# Side-chain changes in a minibinder against a polyketide cyclase/dehydrase

The chosen site on this polyketide cyclase/dehydrase from *Nitrosococcus oceani* places aromatic and aliphatic side chains beside charged and polar ones. A binder has to cover the greasy surface without leaving nearby polar groups buried and unpaired. All structures and effects on binding described here came from computer modelling, and none was measured.

Target sequence: MIKVQSSILIDCPVDDAFRYVSADFFENYPKWSPEVMELEKITSGPVRMGTMARQVRIDKGRRTESIFQVTEYQPLQRIGFESSSNFHYRALYDFEPVNEATRIHFTFELKLEFFMRPFENVIASSVKAGSKSVVYSLKQLLEAEKPIQPMRTLVF

Starting design: NPVEQLLDILAFFEGDGIDPAIEMLEERRRRHDDDDDDDDADLDDEILRALLRLRARARFLKALRR

Predicted complex (target, then binder):
Amino acid sequence: MIKVQSSILIDCPVDDAFRYVSADFFENYPKWSPEVMELEKITSGPVRMGTMARQVRIDKGRRTESIFQVTEYQPLQRIGFESSSNFHYRALYDFEPVNEATRIHFTFELKLEFFMRPFENVIASSVKAGSKSVVYSLKQLLEAEKPIQPMRTLVF
Amino acid sequence: NPVEQLLDILAFFEGDGIDPAIEMLEERRRRHDDDDDDDDADLDDEILRALLRLRARARFLKALRR
Repeated sequence: MIKVQSSILIDCPVDDAFRYVSADFFENYPKWSPEVMELEKITSGPVRMGTMARQVRIDKGRRTESIFQVTEYQPLQRIGFESSSNFHYRALYDFEPVNEATRIHFTFELKLEFFMRPFENVIASSVKAGSKSVVYSLKQLLEAEKPIQPMRTLVF
Repeated sequence: NPVEQLLDILAFFEGDGIDPAIEMLEERRRRHDDDDDDDDADLDDEILRALLRLRARARFLKALRR
């Protein structure tokens, strides 16, 4: 089992940061993971515990289709996803308010099959680099959206 | 399928795990030139070929984005 965590401080209120990753997940996920080519919410209703999604990704030219599910949901604090379609992983976003800003902690857990164990260090290094990219992308996106709220009301 | 799973994992993350995985397999191949264990060598060769193709594809796609 590989487990990595990366954190970043984002100049964005916790309400906005949590909504971006949770309620607005299906709108925003392809923005911080541009490898996502198709994304579909399978379950009806708002994003909540048990919400299921289908995605198609192209990663380094490799096309995959997978299903994942919300398996952790604590408003303003935590949202987590799990998948076993291709390989078994968990992705967890924790939101810590820091004054008027938010520290996002991204945790990624990956189950290794027996034959993968010689590759463990290589895989863990890649997963760690990916986890850093996730939080960095979220910072860039959330800080860029901070001043746009009034503009949406006036679009003609 | 084990080879496809490994490739999915190494492709999935933005970190460059492909080159180090190739290097590790090439080193294991050099160390096993005198080894009689065909089952491990066959799996390693299958993974190595798949990784070489994945690396070539990833480098091509990266070049198109410049």

The 66-residue binder had three helices. Mutations always name binder residues, and each variant was built from and compared with the best design so far.

## 1. E14A and R57Q

Binder loop residue E14 hydrogen-bonded to target S133, and binder R57, in helix 3, packed on target G61. The variant was predicted to bind more weakly and was dropped. A14 only grazed target K60 and G130, and Q57 hardly reached G61. Either lost contact could have been responsible.

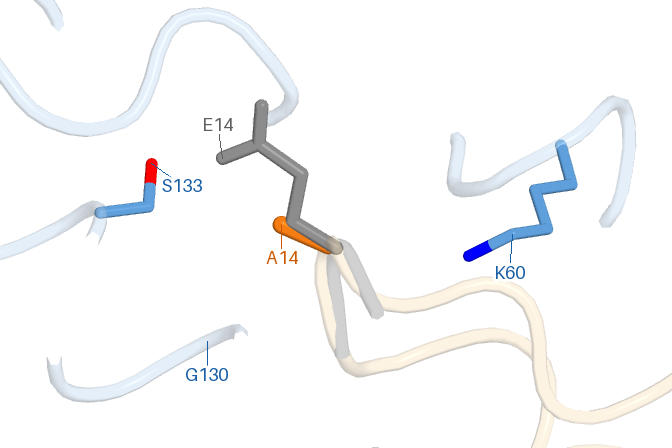
E14A with target K60, G130 and S133, showing the old side chain in gray, the new in orange and target residues in blue. These views use one predicted model apiece and draw its polar contacts as dashes; the text follows the consensus of the predictions, so the two can differ.

## 2. M24V

M24, in helix 2, lay against target P118 and F119. With valine there, the design was predicted to bind more tightly, and the mutation was kept. V24 retained the same partners, perhaps covering their rings at less cost in flexibility than methionine.

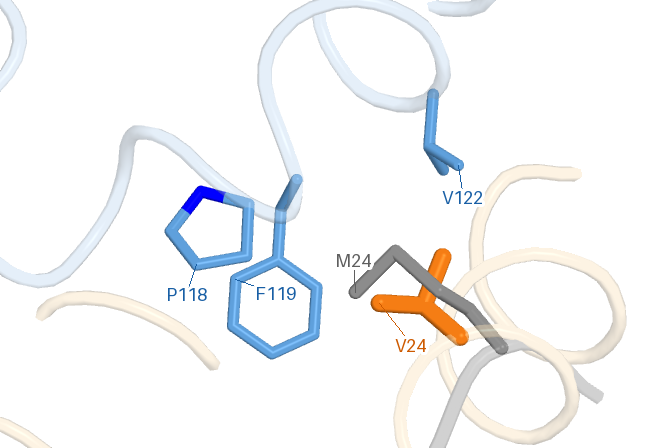
M24V beside target P118, F119 and V122.

## 3. F13V and P20R

Loop residue F13 packed on target F108, L110, S126 and V127, its backbone hydrogen-bonding to K60. P20, in helix 2, touched target V122. Predicted binding tightened, and both mutations were carried forward.

V13 gave up F108 and L110 but kept the rest, while R20 held V122 and added a hydrogen bond to target S125. Binder L6 also gained target F115, and E14 gained A129 and a backbone hydrogen bond to S126. The new polar contacts may have helped, but neither mutation was tested alone.

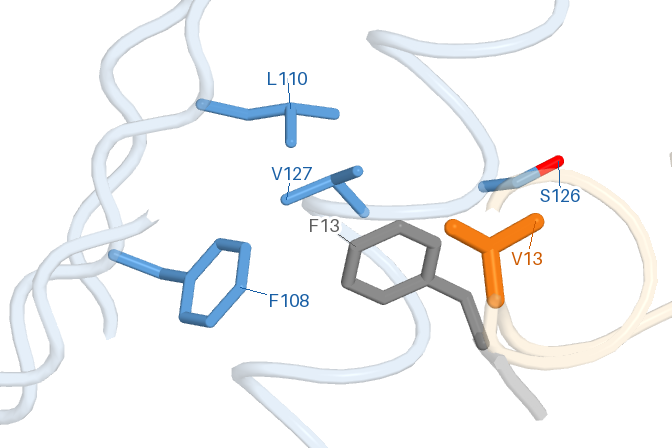
F13V with target F108, L110, S126 and V127.

## 4. I9A

I9, in helix 1, sat among target F87, L110, M116 and I123. The alanine variant was predicted to bind much more weakly and was discarded. It could not be placed reliably on the target, probably because a methyl group was too small to fill this hydrophobic pocket.

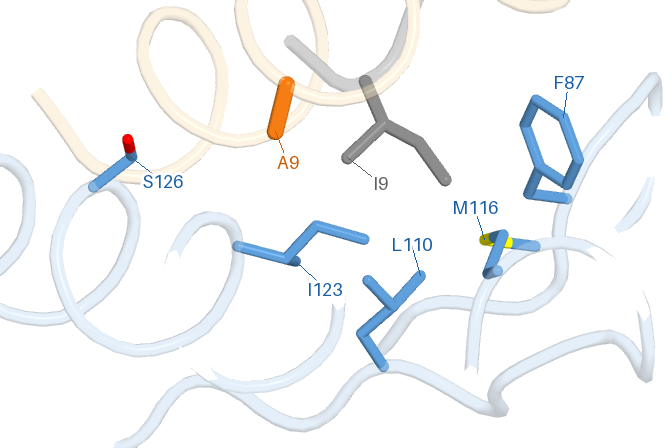
I9A among target F87, L110, M116, I123 and S126.

## 5. R20W

Binder R20 packed on target V122 and hydrogen-bonded to S125. Tryptophan gave far weaker predicted binding, so arginine stayed. W20 still touched V122 but lost the hydrogen bond, suggesting that a long polar side chain suited this spot better than a bulky ring.

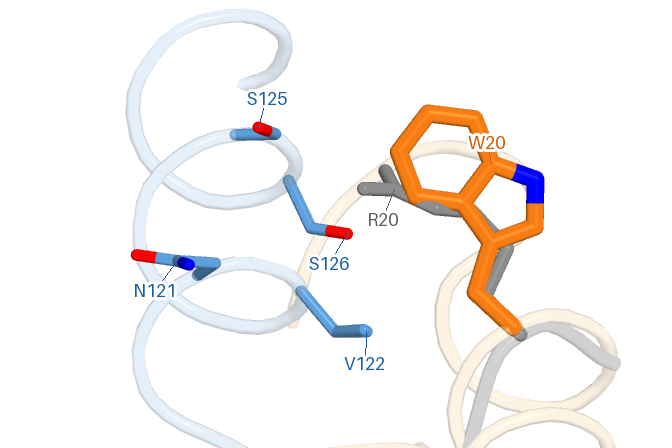
R20W near target N121, V122, S125 and S126.

## 6. E4L and A11S

In helix 1, E4 formed a salt bridge and a backbone hydrogen bond with target R62, and A11 packed on D59 and R62. The pair was predicted to bind much more weakly and was rejected. Its position on the target was uncertain. Leucine could not pair with arginine's charge, and serine added a hydroxyl at a close contact, so either may have hurt.

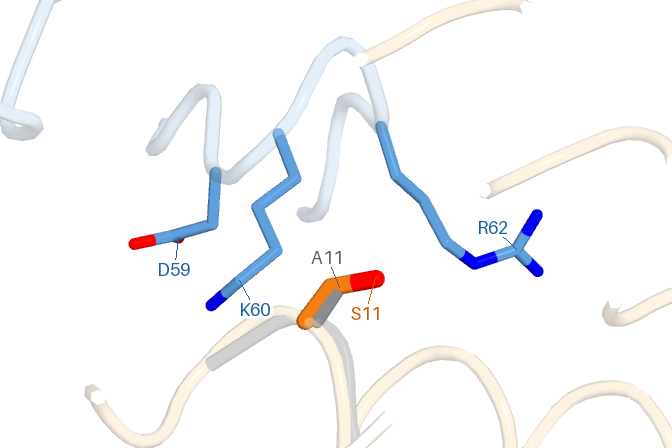
A11S beside target D59, K60 and R62.

## 7. E4D and I9V

Binder E4 paired with target R62, and I9 occupied the pocket lined by F87, L110, M116 and I123. Predicted binding was essentially unchanged, and neither mutation was adopted. D4 preserved the salt bridge and V9 kept isoleucine's partners, while binder Q5 shifted from target M116 to F115. Slight shortening seemed tolerable when charge and branching survived.

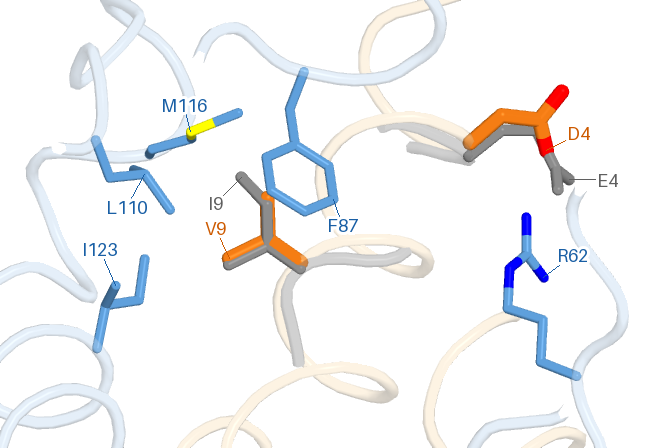
I9V and E4D with target R62, F87, L110, M116 and I123.

## 8. V13Q and R20N

Binder V13 packed on target S126 and V127, and R20 contacted V122 and S125. This variant was predicted to bind far more weakly and was set aside. Q13 added a hydrogen bond to the backbone of V127, but N20 lost S125, and binder L10 lost its backbone bond to target K60. The new bond apparently did not repay those losses or the burial of an amide.

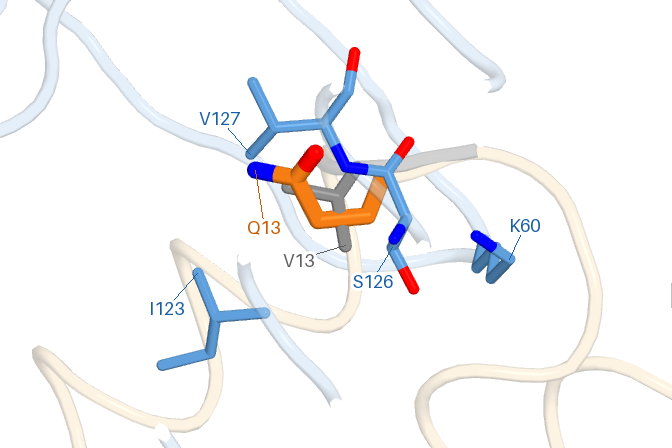
V13Q with target K60, I123, S126 and V127.

## 9. E4Y and E14V

Binder E4 bridged to target R62, while E14 packed on A129 and G130 and bonded through its backbone to S126. Much weaker binding was predicted, and both glutamates were retained. No dependable binding arrangement emerged. Removing the charge at position 4 was a plausible cause, as with E4L, although valine may also have strained the loop.

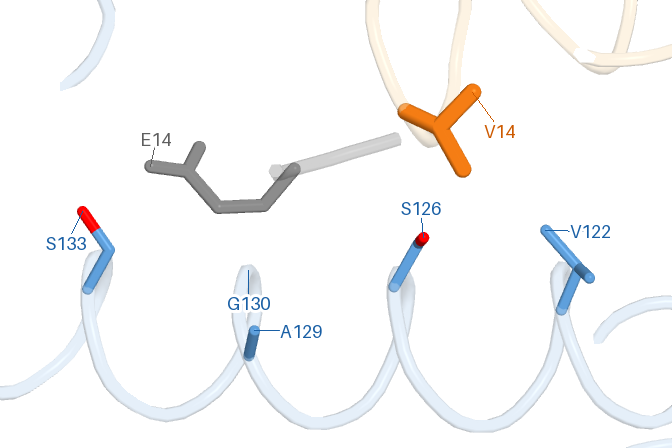
E14V near target V122, S126, A129, G130 and S133.

## 10. G17A and L61A

G17, in helix 2, only brushed target V122 and S126, and L61, in helix 3, lay at the fringe of K60 and G61. The variant was predicted to bind more tightly and became the best design so far.

Both alanines remained marginal contacts, but binder L6 gained target M116, L10 gained I123 and L43 gained F115. Alanine may have steadied helix 2, or removing leucine may have let the helices settle closer; the effects were not separated.

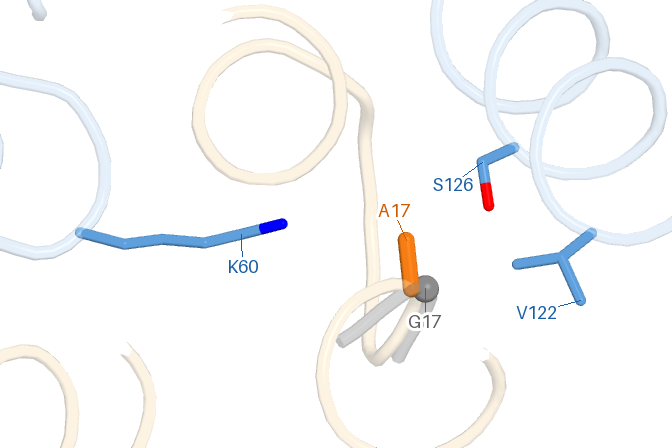
G17A with target K60, V122 and S126.

## 11. A11Y and F12L

In helix 1, A11 touched target D59 and R62, and F12 packed on target R57, F87 and F108. Predicted binding weakened sharply, and the variant was dropped. Y11 added target K60, but L12 kept only F87, and binder L6 and L10 lost hydrophobic contacts. Losing the aromatic ring, crowding by tyrosine, or both may have unseated the helix.

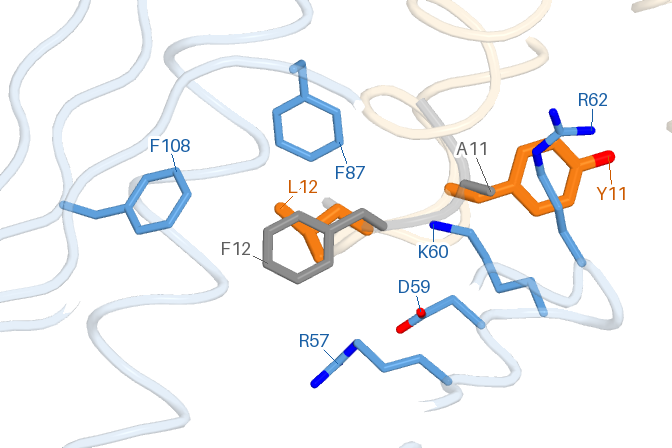
F12L and A11Y with target R57, D59, K60, R62, F87 and F108.

## 12. I9M and R20H

Binder I9 filled the pocket beside target F87, and R20 hydrogen-bonded to S125. Together the mutations were predicted to make binding much weaker, and they were not kept. M9 retained the pocket contacts, whereas H20 touched only V122. Binder E4 and Q5 also lost hydrogen bonds. The missing S125 bond echoed R20W, though methionine may also have fitted poorly.

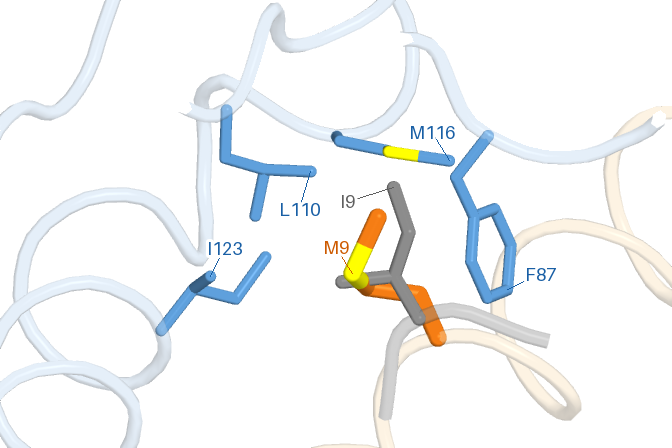
I9M among target F87, L110, M116 and I123.

## 13. Q5T and I9V

Q5, in helix 1, hydrogen-bonded to the backbone of target N86 and packed on F87 and M116, beside the pocket holding I9. The variant was predicted to bind about as tightly and was not adopted. T5 touched target F87 and F115 without the hydrogen bond, and V9 lost L110. Some neighbouring packing also disappeared, so the contacts did not explain the unchanged outcome.

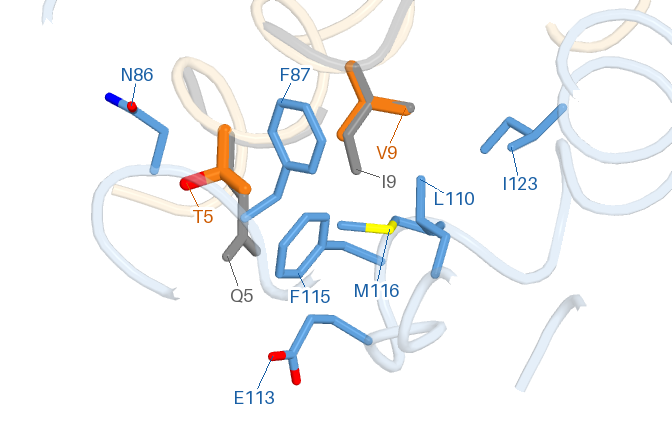
I9V and Q5T with target N86, F87, L110, E113, F115, M116 and I123.

## 14. Q5T and A50G

Binder Q5 contacted target N86, F87 and M116, while A50, in helix 3, had no consistent target partner. Predicted binding stayed level, and the design was left as it was. T5 packed on F87 and M116, and G50 made no lasting contact. The hydrogen bond to N86 again appeared dispensable.

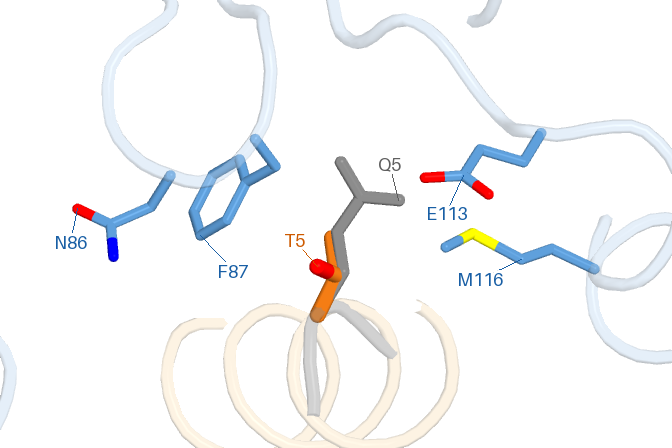
Q5T beside target N86, F87, E113 and M116.

## 15. L7F and L25N

L7, in helix 1, packed on target R62, and L25, in helix 2, on F119. The variant was predicted to bind far more weakly and was discarded. Both new side chains scarcely met those partners, and binder L10, V13 and L43 lost hydrophobic contacts. Asparagine, short and poor at forming helices, may have loosened the packing, as might the bulkier phenylalanine.

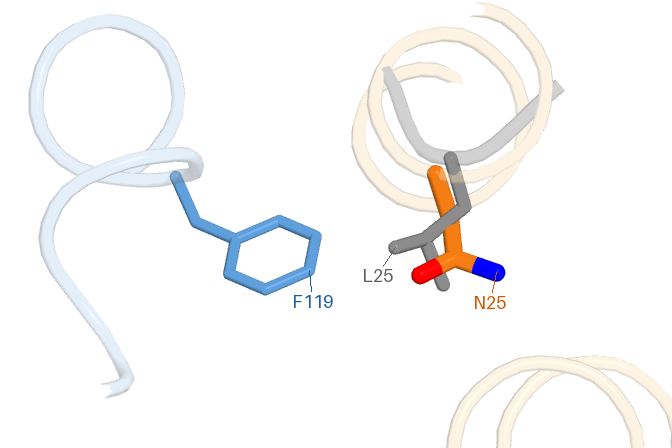
L25N beside target F119.

## 16. L10Y

L10, in helix 1, packed on target I123 and made a backbone hydrogen bond to K60. Tyrosine was predicted to weaken binding greatly, so leucine remained. The modelled complex was unreliable, possibly because the larger, polar-tipped ring did not fit leucine's space.

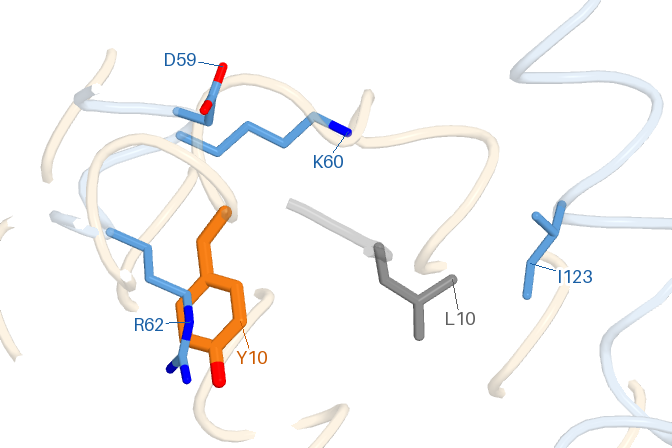
L10Y, laid onto the earlier design's pose, with target D59, K60, R62 and I123.

## 17. V13E and V24Q

Binder V13 lay on target S126 and V127, and V24 on P118 and F119. This pair was predicted to bind much more weakly and was rejected. No trustworthy placement was found. Both mutations put polar groups against largely nonpolar surface, where shedding water was probably costly.

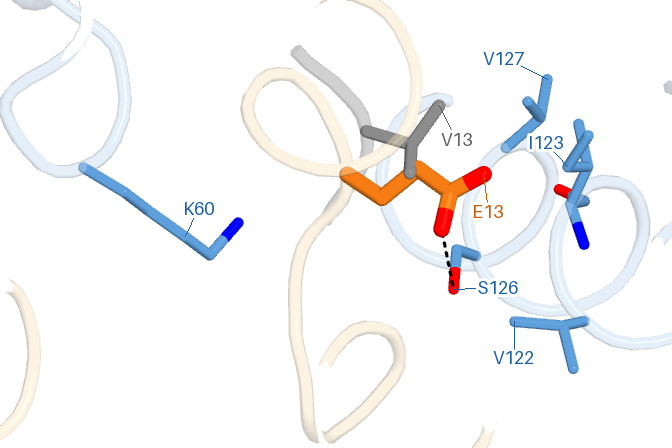
V13E with target K60, V122, I123, S126 and V127.

## 18. Q5I and L6G

Binder Q5 contacted target N86, F87 and M116, and its neighbour L6 covered F115, M116 and F119. Predicted binding fell steeply, and neither mutation was kept. The binder's location became uncertain. Glycine removed a hydrophobic side chain and could have destabilized helix 1, making it the likelier cause, though Q5I was not tested alone.

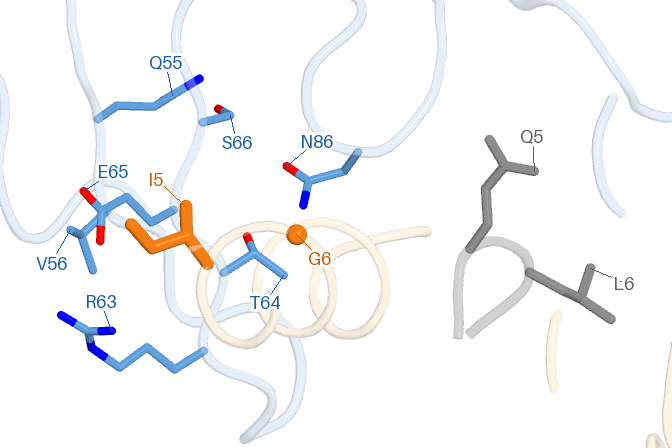
Q5I and L6G, laid onto the earlier design's pose, with target Q55, V56, R63, T64, E65, S66 and N86.

## 19. L7M and L25Q

Binder L7 rested on target R62 and L25 on F119. The variant was predicted to bind about equally well and was not carried forward. M7 only skimmed R62, suggesting that this packing mattered little. Q25 still packed on F119, so its longer side chain may have supplied the reach that asparagine lacked.

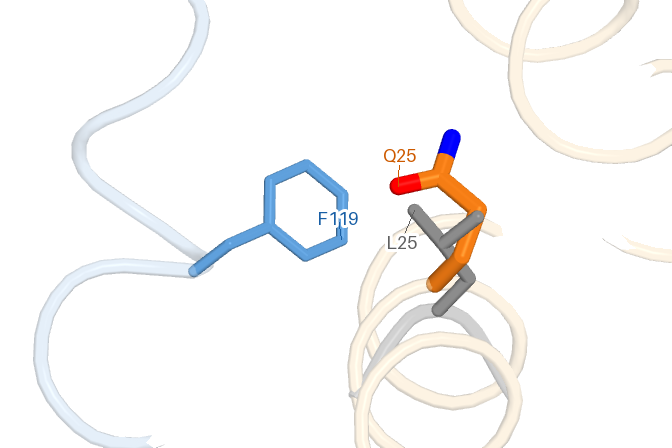
L25Q beside target F119.

## What the predictions favor at this site

The best design overall was variant 10, carrying F13V, G17A, P20R, M24V and L61A. It had a confidently modelled interface and was predicted to bind much more tightly than the start.

Final design: NPVEQLLDILAFVEGDAIDRAIEVLEERRRRHDDDDDDDDADLDDEILRALLRLRARARFAKALRR

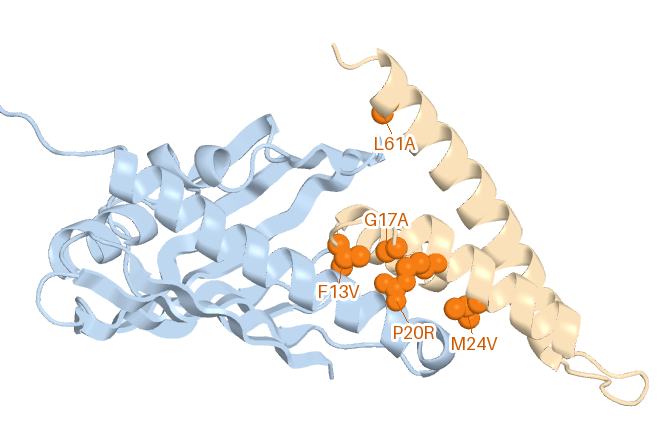
The final complex, with the target pale blue, the binder pale orange and side chains that differ from the start as orange spheres.

The predictions favored a hydrophobic face on helix 1: isoleucine or valine at position 9 against target F87, L110, M116 and I123, and leucine at 10 against I123. Paired mutations also supported keeping L6 against target F115, M116 and F119, a small residue at 11, and F12 against target R57, F87 and F108. Compact valines suited position 13, on target V127, and position 24, on P118 and F119.

Around this core, the predictions favored an acid at binder position 4 for target R62, glutamate at 14 near S133, and arginine at 20 for S125. Alanines at 17 and 61 helped as a pair, while positions 5, 7 and 25 accepted some substitutions. The clearest changes to avoid were alanine at 9, tyrosine at 10 and tryptophan at 20. On less direct evidence, the predictions also disfavored glycine at 6, loss of the charge at 4, and polar side chains at 13 or 24.